Mutational analysis of a nanobody directed at a MoaD/ThiS family protein

The target was a MoaD/ThiS family protein from a Gemmatimonadaceae bacterium: MITIELPRSLIGPNDKGTIVLQENFRTVGDAIRALETHTPAAIDSVLDERGNLRQHVNVFLNAENTRFLNGLDTPAPDGSRIFVIGAISGG

The starting nanobody, numbered sequentially rather than by an antibody scheme, was: QVQLVESGGGLVQAGDSLRLSCAASGLTFSDNSFGWFRQAPGREREFVASINWEGKPMYGTDSVKGRFAISRDNAKNTMYLQMNSLKPEDTAVYYCAAADPRVGLFDFEYWGQGTQVTVSS

Backbone model:
């Protein structure tokens, strides 16, 4: 089970901010790609067309920025919480 | 009503330091998480650093980690960003933001108007 926290400023006011995935995933990237079936609009805000993390999007595994780990290849243990902090054109 | 006001920006030379401040009012400061974002002309606003209600920092990129330090002073209702070894690529408008962790730890709801930092070569 993996929990993904998505800010509504990144994905829109009508989408769920917390997604609980019951599956096990090997990596953070695999968990994020599973969002395609739950909230397809969110995946385009997080990943570019090549499947890489967008330049101004930060993904944290618990409290650690995955950019300081193995990026999307960072292992995602069961029970992990993934936080997404994006670059948004704020008001 | 919530208000966040940034200060401490300016024009400096590469290698200099600056300390940004974010004064908050209209919220219970100690209950909130805060963050710094920056936006250079023609670019998207990017995450720089955040600090939760317990004072635990998080940083956005390798280029800022080790050079920038986020801190908070709950007694003064103020958050800080210490920026050392500044580079021209740090030139941007810096915004502070606040999030109530009971809604979402990094679901930033409130934003300041920004303070300009310009680093000349």
């Amino acid at each position: 089970m993996i929990t993904i926290e998505l800010p509504r400023s990144l994905i829109g006011p009508n989408d769920k901010g917390t997604i609980v995935l019951q599956e096990n995933f090997r990596t953070v990237g695999d968990a994020i790609r599973a969002l395609e079936t739950h909230t397809p609009a969110a995946i385009d805000s997080v990943l570019d067309e090549r499947g890489n993390l967008r330049q101004h999007v930060n993904v944290f595994l618990n409290a650690e920025n995955t950019r300081f780990l193995n990026g999307l290849d960072t292992p995602a243990p069961d029970g992990s919480r993934i936080f997404v902090i994006g670059a948004i054109s704020g008001g | 009503q919530v208000q966040l006001v940034e200060s401490g920006g300016g024009l400096v030379q590469a290698g200099d330091s600056l300390r940004l401040s974010c004064a908050a009012s209209g919220l219970t400061f100690s209950d909130n998480s805060f963050g710094w974002f920056r936006q250079a002309p023609g670019r998207e606003r990017e995450f720089v650093a955040s600090i939760n209600w317990e004072g635990k920092p998080m940083y956005g990129t390798d280029s800022v980690k080790g050079r920038f330090a986020i801190s908070r002073d709950n007694a003064k209702n103020t958050m800080y960003l210490q920026m050392n070894s500044l580079k021209p690529e740090d030139t941007a408008v810096y915004y502070c933001a606040a999030a109530d962790p009971r809604v979402g730890l990094f679901d930033f709801e409130y934003w300041g108007q920004g303070t300009q930092v310009t680093v000349s070569s």

All structures and binding outcomes described here were computed predictions, and none was measured experimentally.

The first mutant carried M58->I in CDR2, where the methionine lay against target F60 and A63. Incorporating it was predicted to reduce affinity, and the starting sequence remained the working design. No reliable bound arrangement emerged, so contacts could not explain the loss, although a shorter, β-branched side chain may have fitted this surface less well.

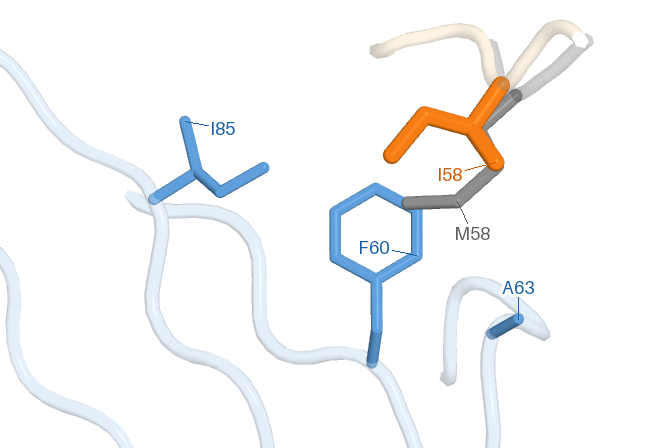
M58->I beside target F60, A63 and I85, with the old side chain in gray, the new one in orange and target residues in blue. The close-ups each come from a single predicted structure, whose polar contacts are dashed; the description keeps to bonds found in a majority of the models.

K56->R exchanged a CDR2 lysine that only grazed target A63. Judged against the working design, the mutant's modelled hold was neither firmer nor looser, and lysine was kept. Arginine made fuller contact with A63, but an alanine methyl group offers a charged side chain little, which may explain the lack of benefit.

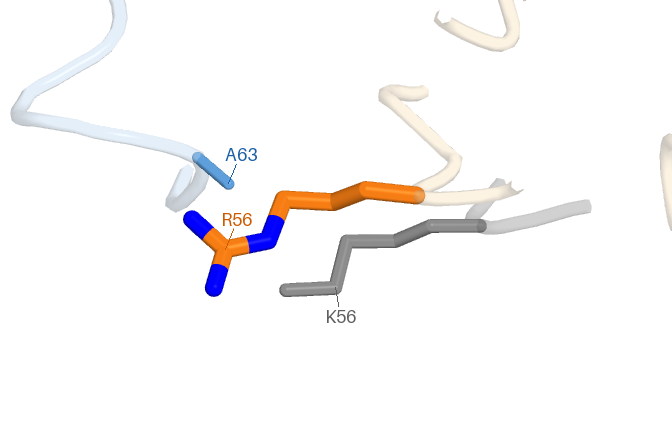
K56->R beside target A63.

M58->F replaced the methionine on target F60 and A63 with an aromatic residue. With it, the binder was predicted to hold the target more firmly, and this became the working design. The phenylalanine kept both contacts and also reached target F83, which binder F106 ceased to touch. A broad, flat ring probably covered this partly aromatic patch better than methionine or isoleucine could.

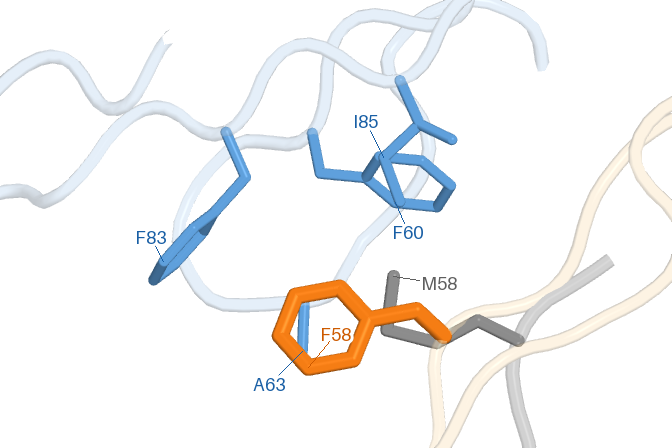
M58->F among target F60, A63, F83 and I85.

K56->T shortened the CDR2 lysine, which now rested against target A63. Predicted binding improved greatly, and the mutation was carried forward. Threonine itself scarcely reached A63, and binder F58 lost target F83. The gains lay in the framework: binder F37 met target I88, binder E44 met target A87, and binder R45 formed a main-chain hydrogen bond with the backbone of target I88. Removing a long cationic side chain, which arginine had preserved, may have let the nanobody settle against this stretch.

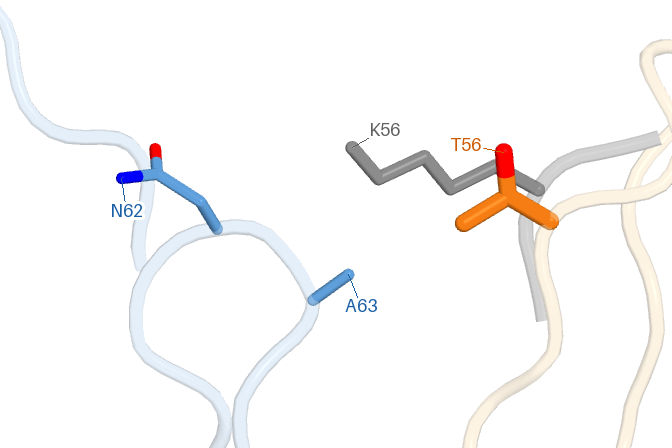
K56->T beside target N62 and A63.

L105->I altered a CDR3 leucine that contacted target F83. Incorporating it lowered the computed affinity, and the mutant was set aside. Isoleucine kept F83 and added target E5, while binder F58 regained F83. However, binder F37 and E44 parted from target I85 and A87, and binder E46 lost its hydrogen bond to target H56. These framework losses probably outweighed the local gains.

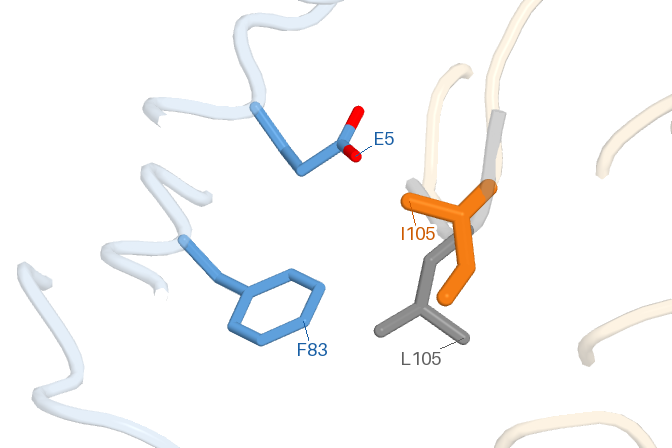
L105->I beside target E5 and F83.

The next mutant combined P101->E/L105->I/E109->D in CDR3. Of the original residues, only L105 had a stable partner, target F83. Its predicted hold was firmer than that of the working design, and all three mutations were adopted. I105 stayed on F83, E101 made no lasting contact, and D109 formed a salt bridge with target R8. Since L105->I alone had been unfavorable, the gain presumably depended on one or both of its companions. The shorter carboxylate side chain at 109 offered the most direct explanation, but was not tested separately.

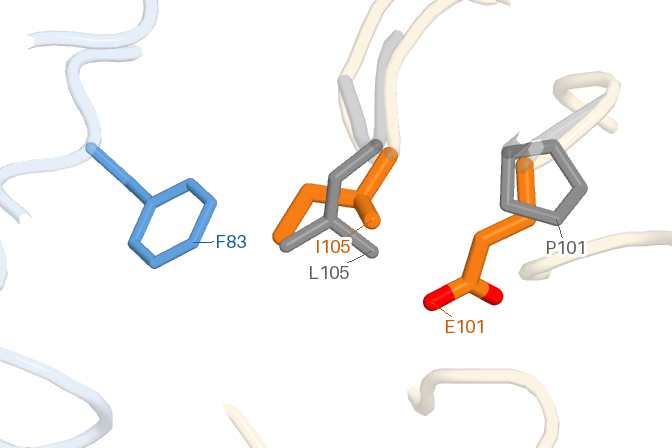
L105->I and P101->E, shown with target F83.

N32->Y enlarged a CDR1 residue that had no persistent contact with the target. With it, the modelled binder held the target far less firmly, so asparagine was retained. Tyrosine found no partner either, but the nanobody shifted. Binder F58 gained target F83, while binder F37, E44 and F106 lost target I85, A87 and F60, respectively. The bulky ring may have acted indirectly by disturbing neighboring loops.

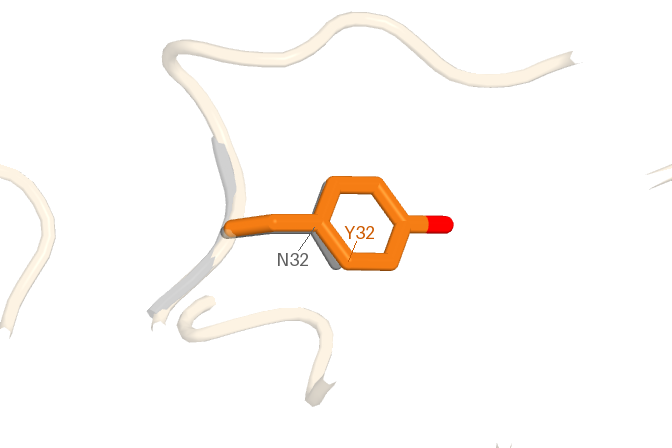
N32->Y, with no target residue near enough to be drawn.

T56->V/P57->F/F58->L/D107->S spanned CDR2 and CDR3. Binder T56 and P57 brushed target A63, and F58 covered target F60 and A63. Binder D107 lay against target P7 and R8, forming both a salt bridge with R8 and a hydrogen bond to its backbone. Predicted binding suffered severely, and the mutant was discarded. It could not be placed on the target with confidence. Losing the ring at 58 and the charge at 107 were plausible causes, but the four effects could not be separated.

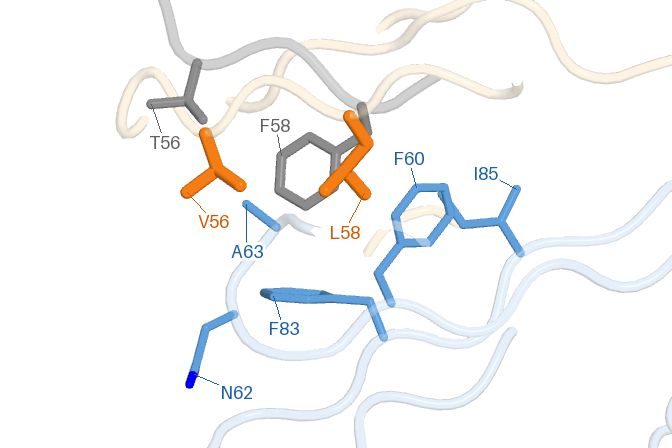
F58->L and T56->V, shown with target F60, N62, A63, F83 and I85.

F58->T/Y59->A/I105->F/F106->Y altered the same two loops. Binder F58 contacted target F60 and A63, Y59 made a backbone hydrogen bond to target N65, I105 touched target F83, and F106 sat among target P7, F60, F83, V84 and I85. Incorporating the set was predicted to reduce affinity sharply, and it was not kept. Again no dependable complex was obtained. Changing so much of the nonpolar contact surface probably spoiled the fit, though no single mutation could be blamed.

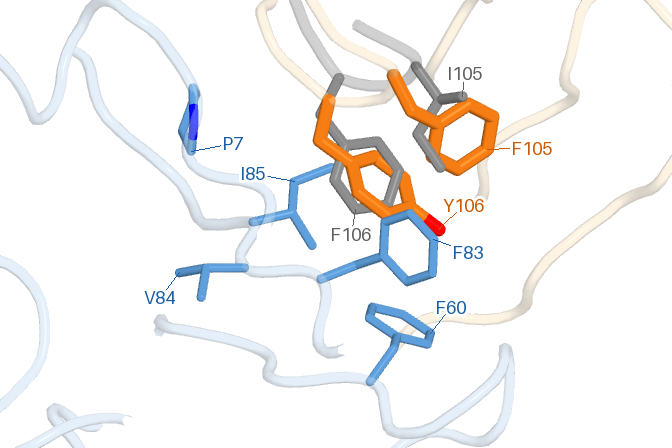
F106->Y and I105->F, shown with target P7, F60, F83, V84 and I85.

F106->A removed only the ring lodged among target P7, F60, F83, V84 and I85. Judged against the working design, the computed hold was far looser, and phenylalanine stayed. Alanine reached just target L6 and P7. Binder F58 picked up target F83, but binder F37 lost target I85 and I88, and binder E44 lost target A87. A methyl group apparently could not fill this hydrophobic site or keep the framework seated.

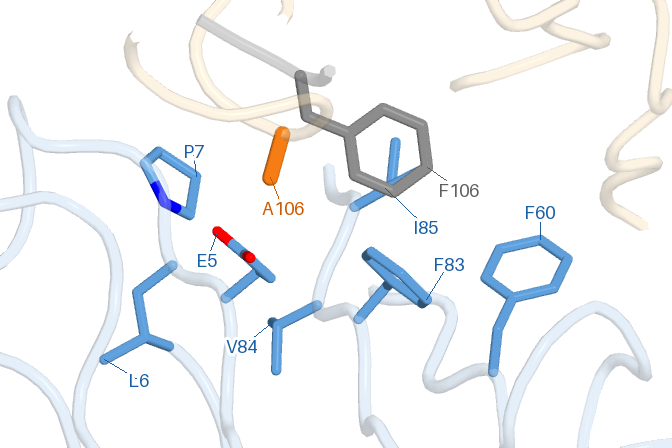
F106->A among target E5, L6, P7, F60, F83, V84 and I85.

F106->W put a larger ring into that same cluster of target residues. With it, the binder was expected to hold the target much less firmly, and the mutation was rejected. Tryptophan retained only target F83 and I85. Binder E44 moved from target A87 to H56, binder F58 gained target F83, and binder K65 formed a salt bridge with target E64. Meanwhile, binder F37 left target I85, and the backbone bond between binder R45 and target I88 broke. Together with the alanine result, this suggested a site closely matched to phenylalanine in size.

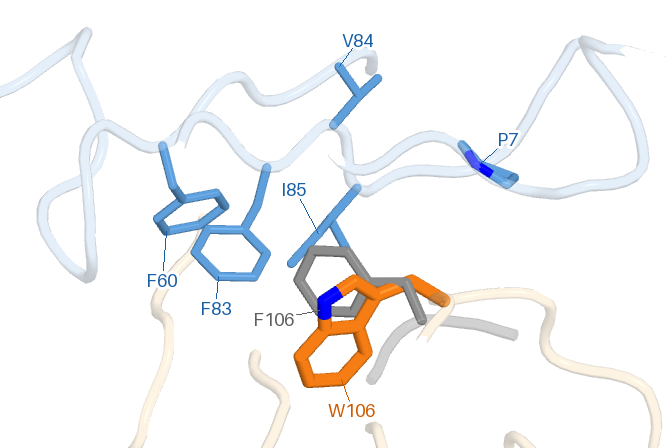
F106->W among target P7, F60, F83, V84 and I85.

P57->I/F58->L/V103->L/D107->F replaced two binder residues, P57 and V103, that only skimmed target A63 and R8, respectively. It also replaced the ring on target F60 and A63 and the aspartate on target P7 and R8. Modelled binding suffered greatly, and the working design stood. The nanobody adopted a different orientation, with L58 on target F83, F107 on target V84, and neither I57 nor L103 stably engaged. This set shared the loss of F58 and D107 with an earlier unfavorable mutant, which implicated those residues without isolating either.

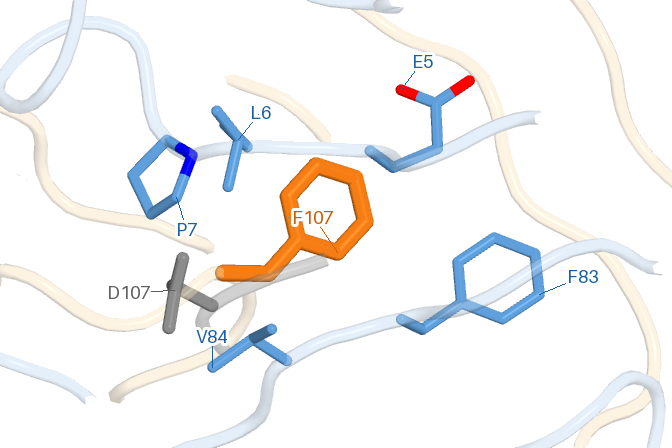
D107->F near target E5, L6, P7, F83 and V84, with the old binder superimposed on the new pose.

F106->R introduced a charge where phenylalanine contacted target P7, F60, F83, V84 and I85. Incorporating it reduced predicted affinity, and it was not adopted. The binder docked differently, with the arginine touching target P7, F83 and I85, forming a salt bridge with target E5, and hydrogen bonding to the backbones of target L6 and G86. These polar bonds may have partly compensated for the missing ring, since the loss was smaller than with alanine or tryptophan.

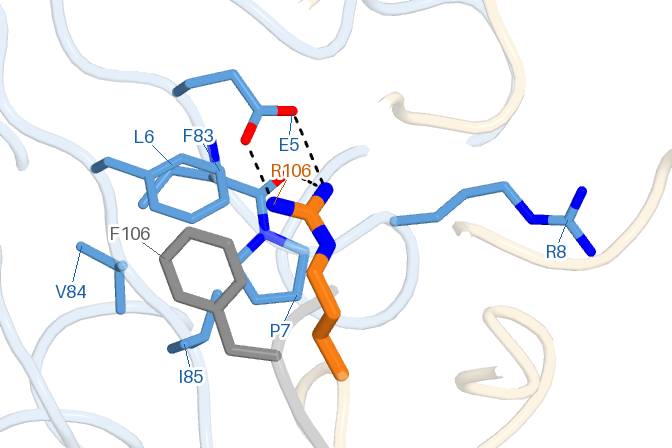
F106->R near target E5, L6, P7, R8, F83, V84 and I85, with the old binder superimposed on the new pose.

F58->Y added a hydroxyl to the ring lying on target F60 and A63. The mutant's predicted hold was about as firm as that of the working design, which was left unchanged. Tyrosine had the same partners, suggesting that the ring supplied the interaction and the hydroxyl was merely tolerated.

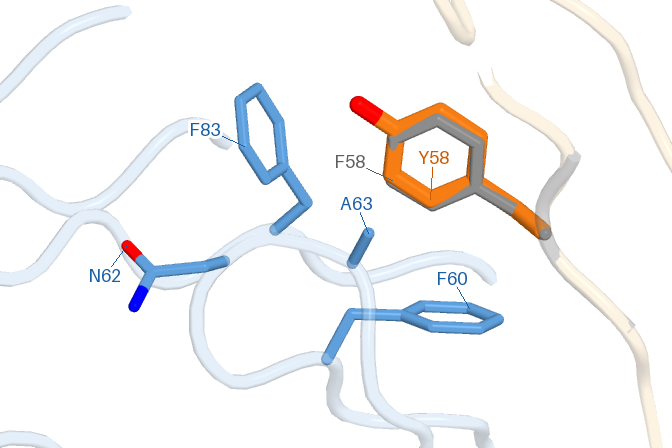
F58->Y among target F60, N62, A63 and F83.

F34->M/W53->T/R102->D/V103->I involved all three CDRs. Binder V103 lightly touched target R8, and the others had no regular partner. Computed binding improved, and the four mutations entered the working design. I103 still only grazed R8 and the other three remained unengaged, although binder K65 gained a salt bridge with target E64. Contacts at the mutated positions did not explain the gain. Altered loop shape or a more negative CDR3 near target R8 may have contributed.

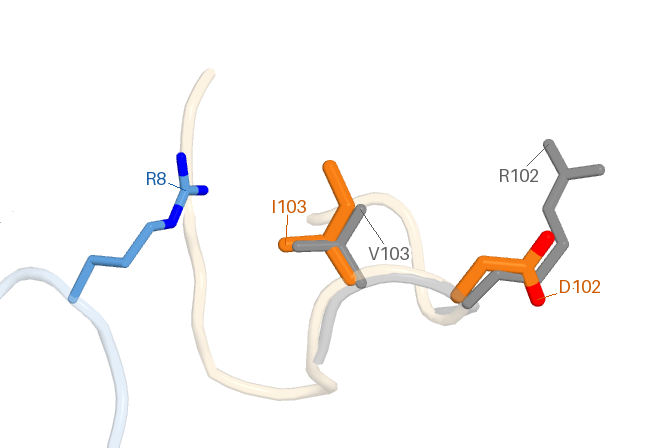
V103->I and R102->D, shown with target R8.

M34->F/I105->F/D107->F/D109->E changed a noncontacting CDR1 residue, the isoleucine on target F83, and both aspartates paired with target R8. With these mutations, the binder was predicted to hold the target far less firmly, and none was kept. F105 touched target E5 and F83, and F107 touched target P7, R8, I11 and G17, while F34 and E109 had no stable contact. Both salt bridges to R8 disappeared, as did that between binder K65 and target E64, and binder F106 lost target P7 and V84. The added nonpolar contact seemingly could not replace these interactions, although individual effects were unresolved.

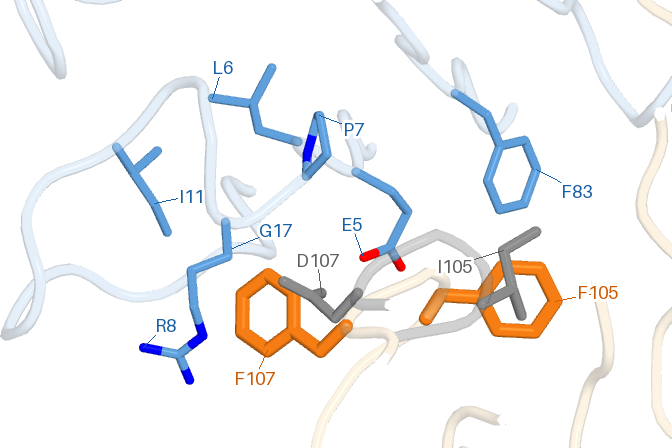
D107->F and I105->F, shown with target E5, L6, P7, R8, I11, G17 and F83.

The best design overall therefore carried F34->M/W53->T/K56->T/M58->F/P101->E/R102->D/V103->I/L105->I/E109->D. It was predicted to bind far better than the starting nanobody, and its interface was modelled with confidence. Its sequence was: QVQLVESGGGLVQAGDSLRLSCAASGLTFSDNSMGWFRQAPGREREFVASINTEGTPFYGTDSVKGRFAISRDNAKNTMYLQMNSLKPEDTAVYYCAAADEDIGIFDFDYWGQGTQVTVSS

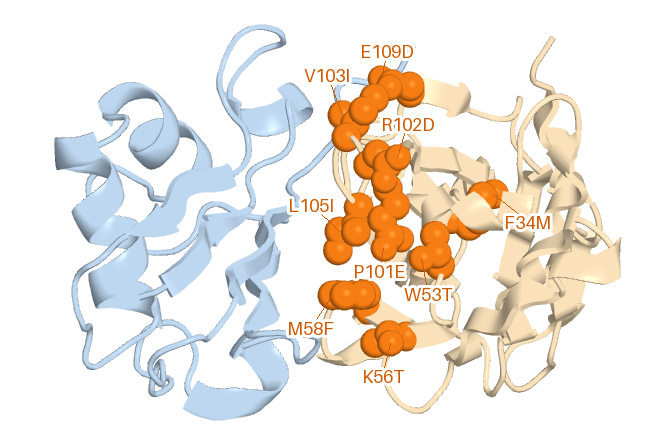
The whole final complex, with the target in pale blue, the binder in pale orange and side chains that differ from the start as orange spheres.

Taken together, the predictions favored a binder that covered the target's hydrophobic strand residues F60, F83 and I85 and presented acidic side chains to target R8. Binder position 106 did best with phenylalanine, and position 58 with phenylalanine or tyrosine. An aliphatic residue at 105 lay on target F83, aspartates at 107 and 109 paired with R8, and a small, neutral threonine was preferred to lysine at 56. Binder Y59 added a backbone hydrogen bond to target N65. The framework supplied much of the remainder: binder F37, E44, R45, E46, F47 and W111 engaged target H56, F60, I85, A87 and I88, while binder D62 and K65 met target F68, with K65 also pairing with target E64.

The predictions disfavored alanine, tryptophan or arginine at binder position 106, isoleucine at 58 and tyrosine at 32, as well as every combination that removed the ring at 58 or the aspartate at 107. New loop contacts generally brought no predicted benefit when the framework lost its contacts around target I85 to I88.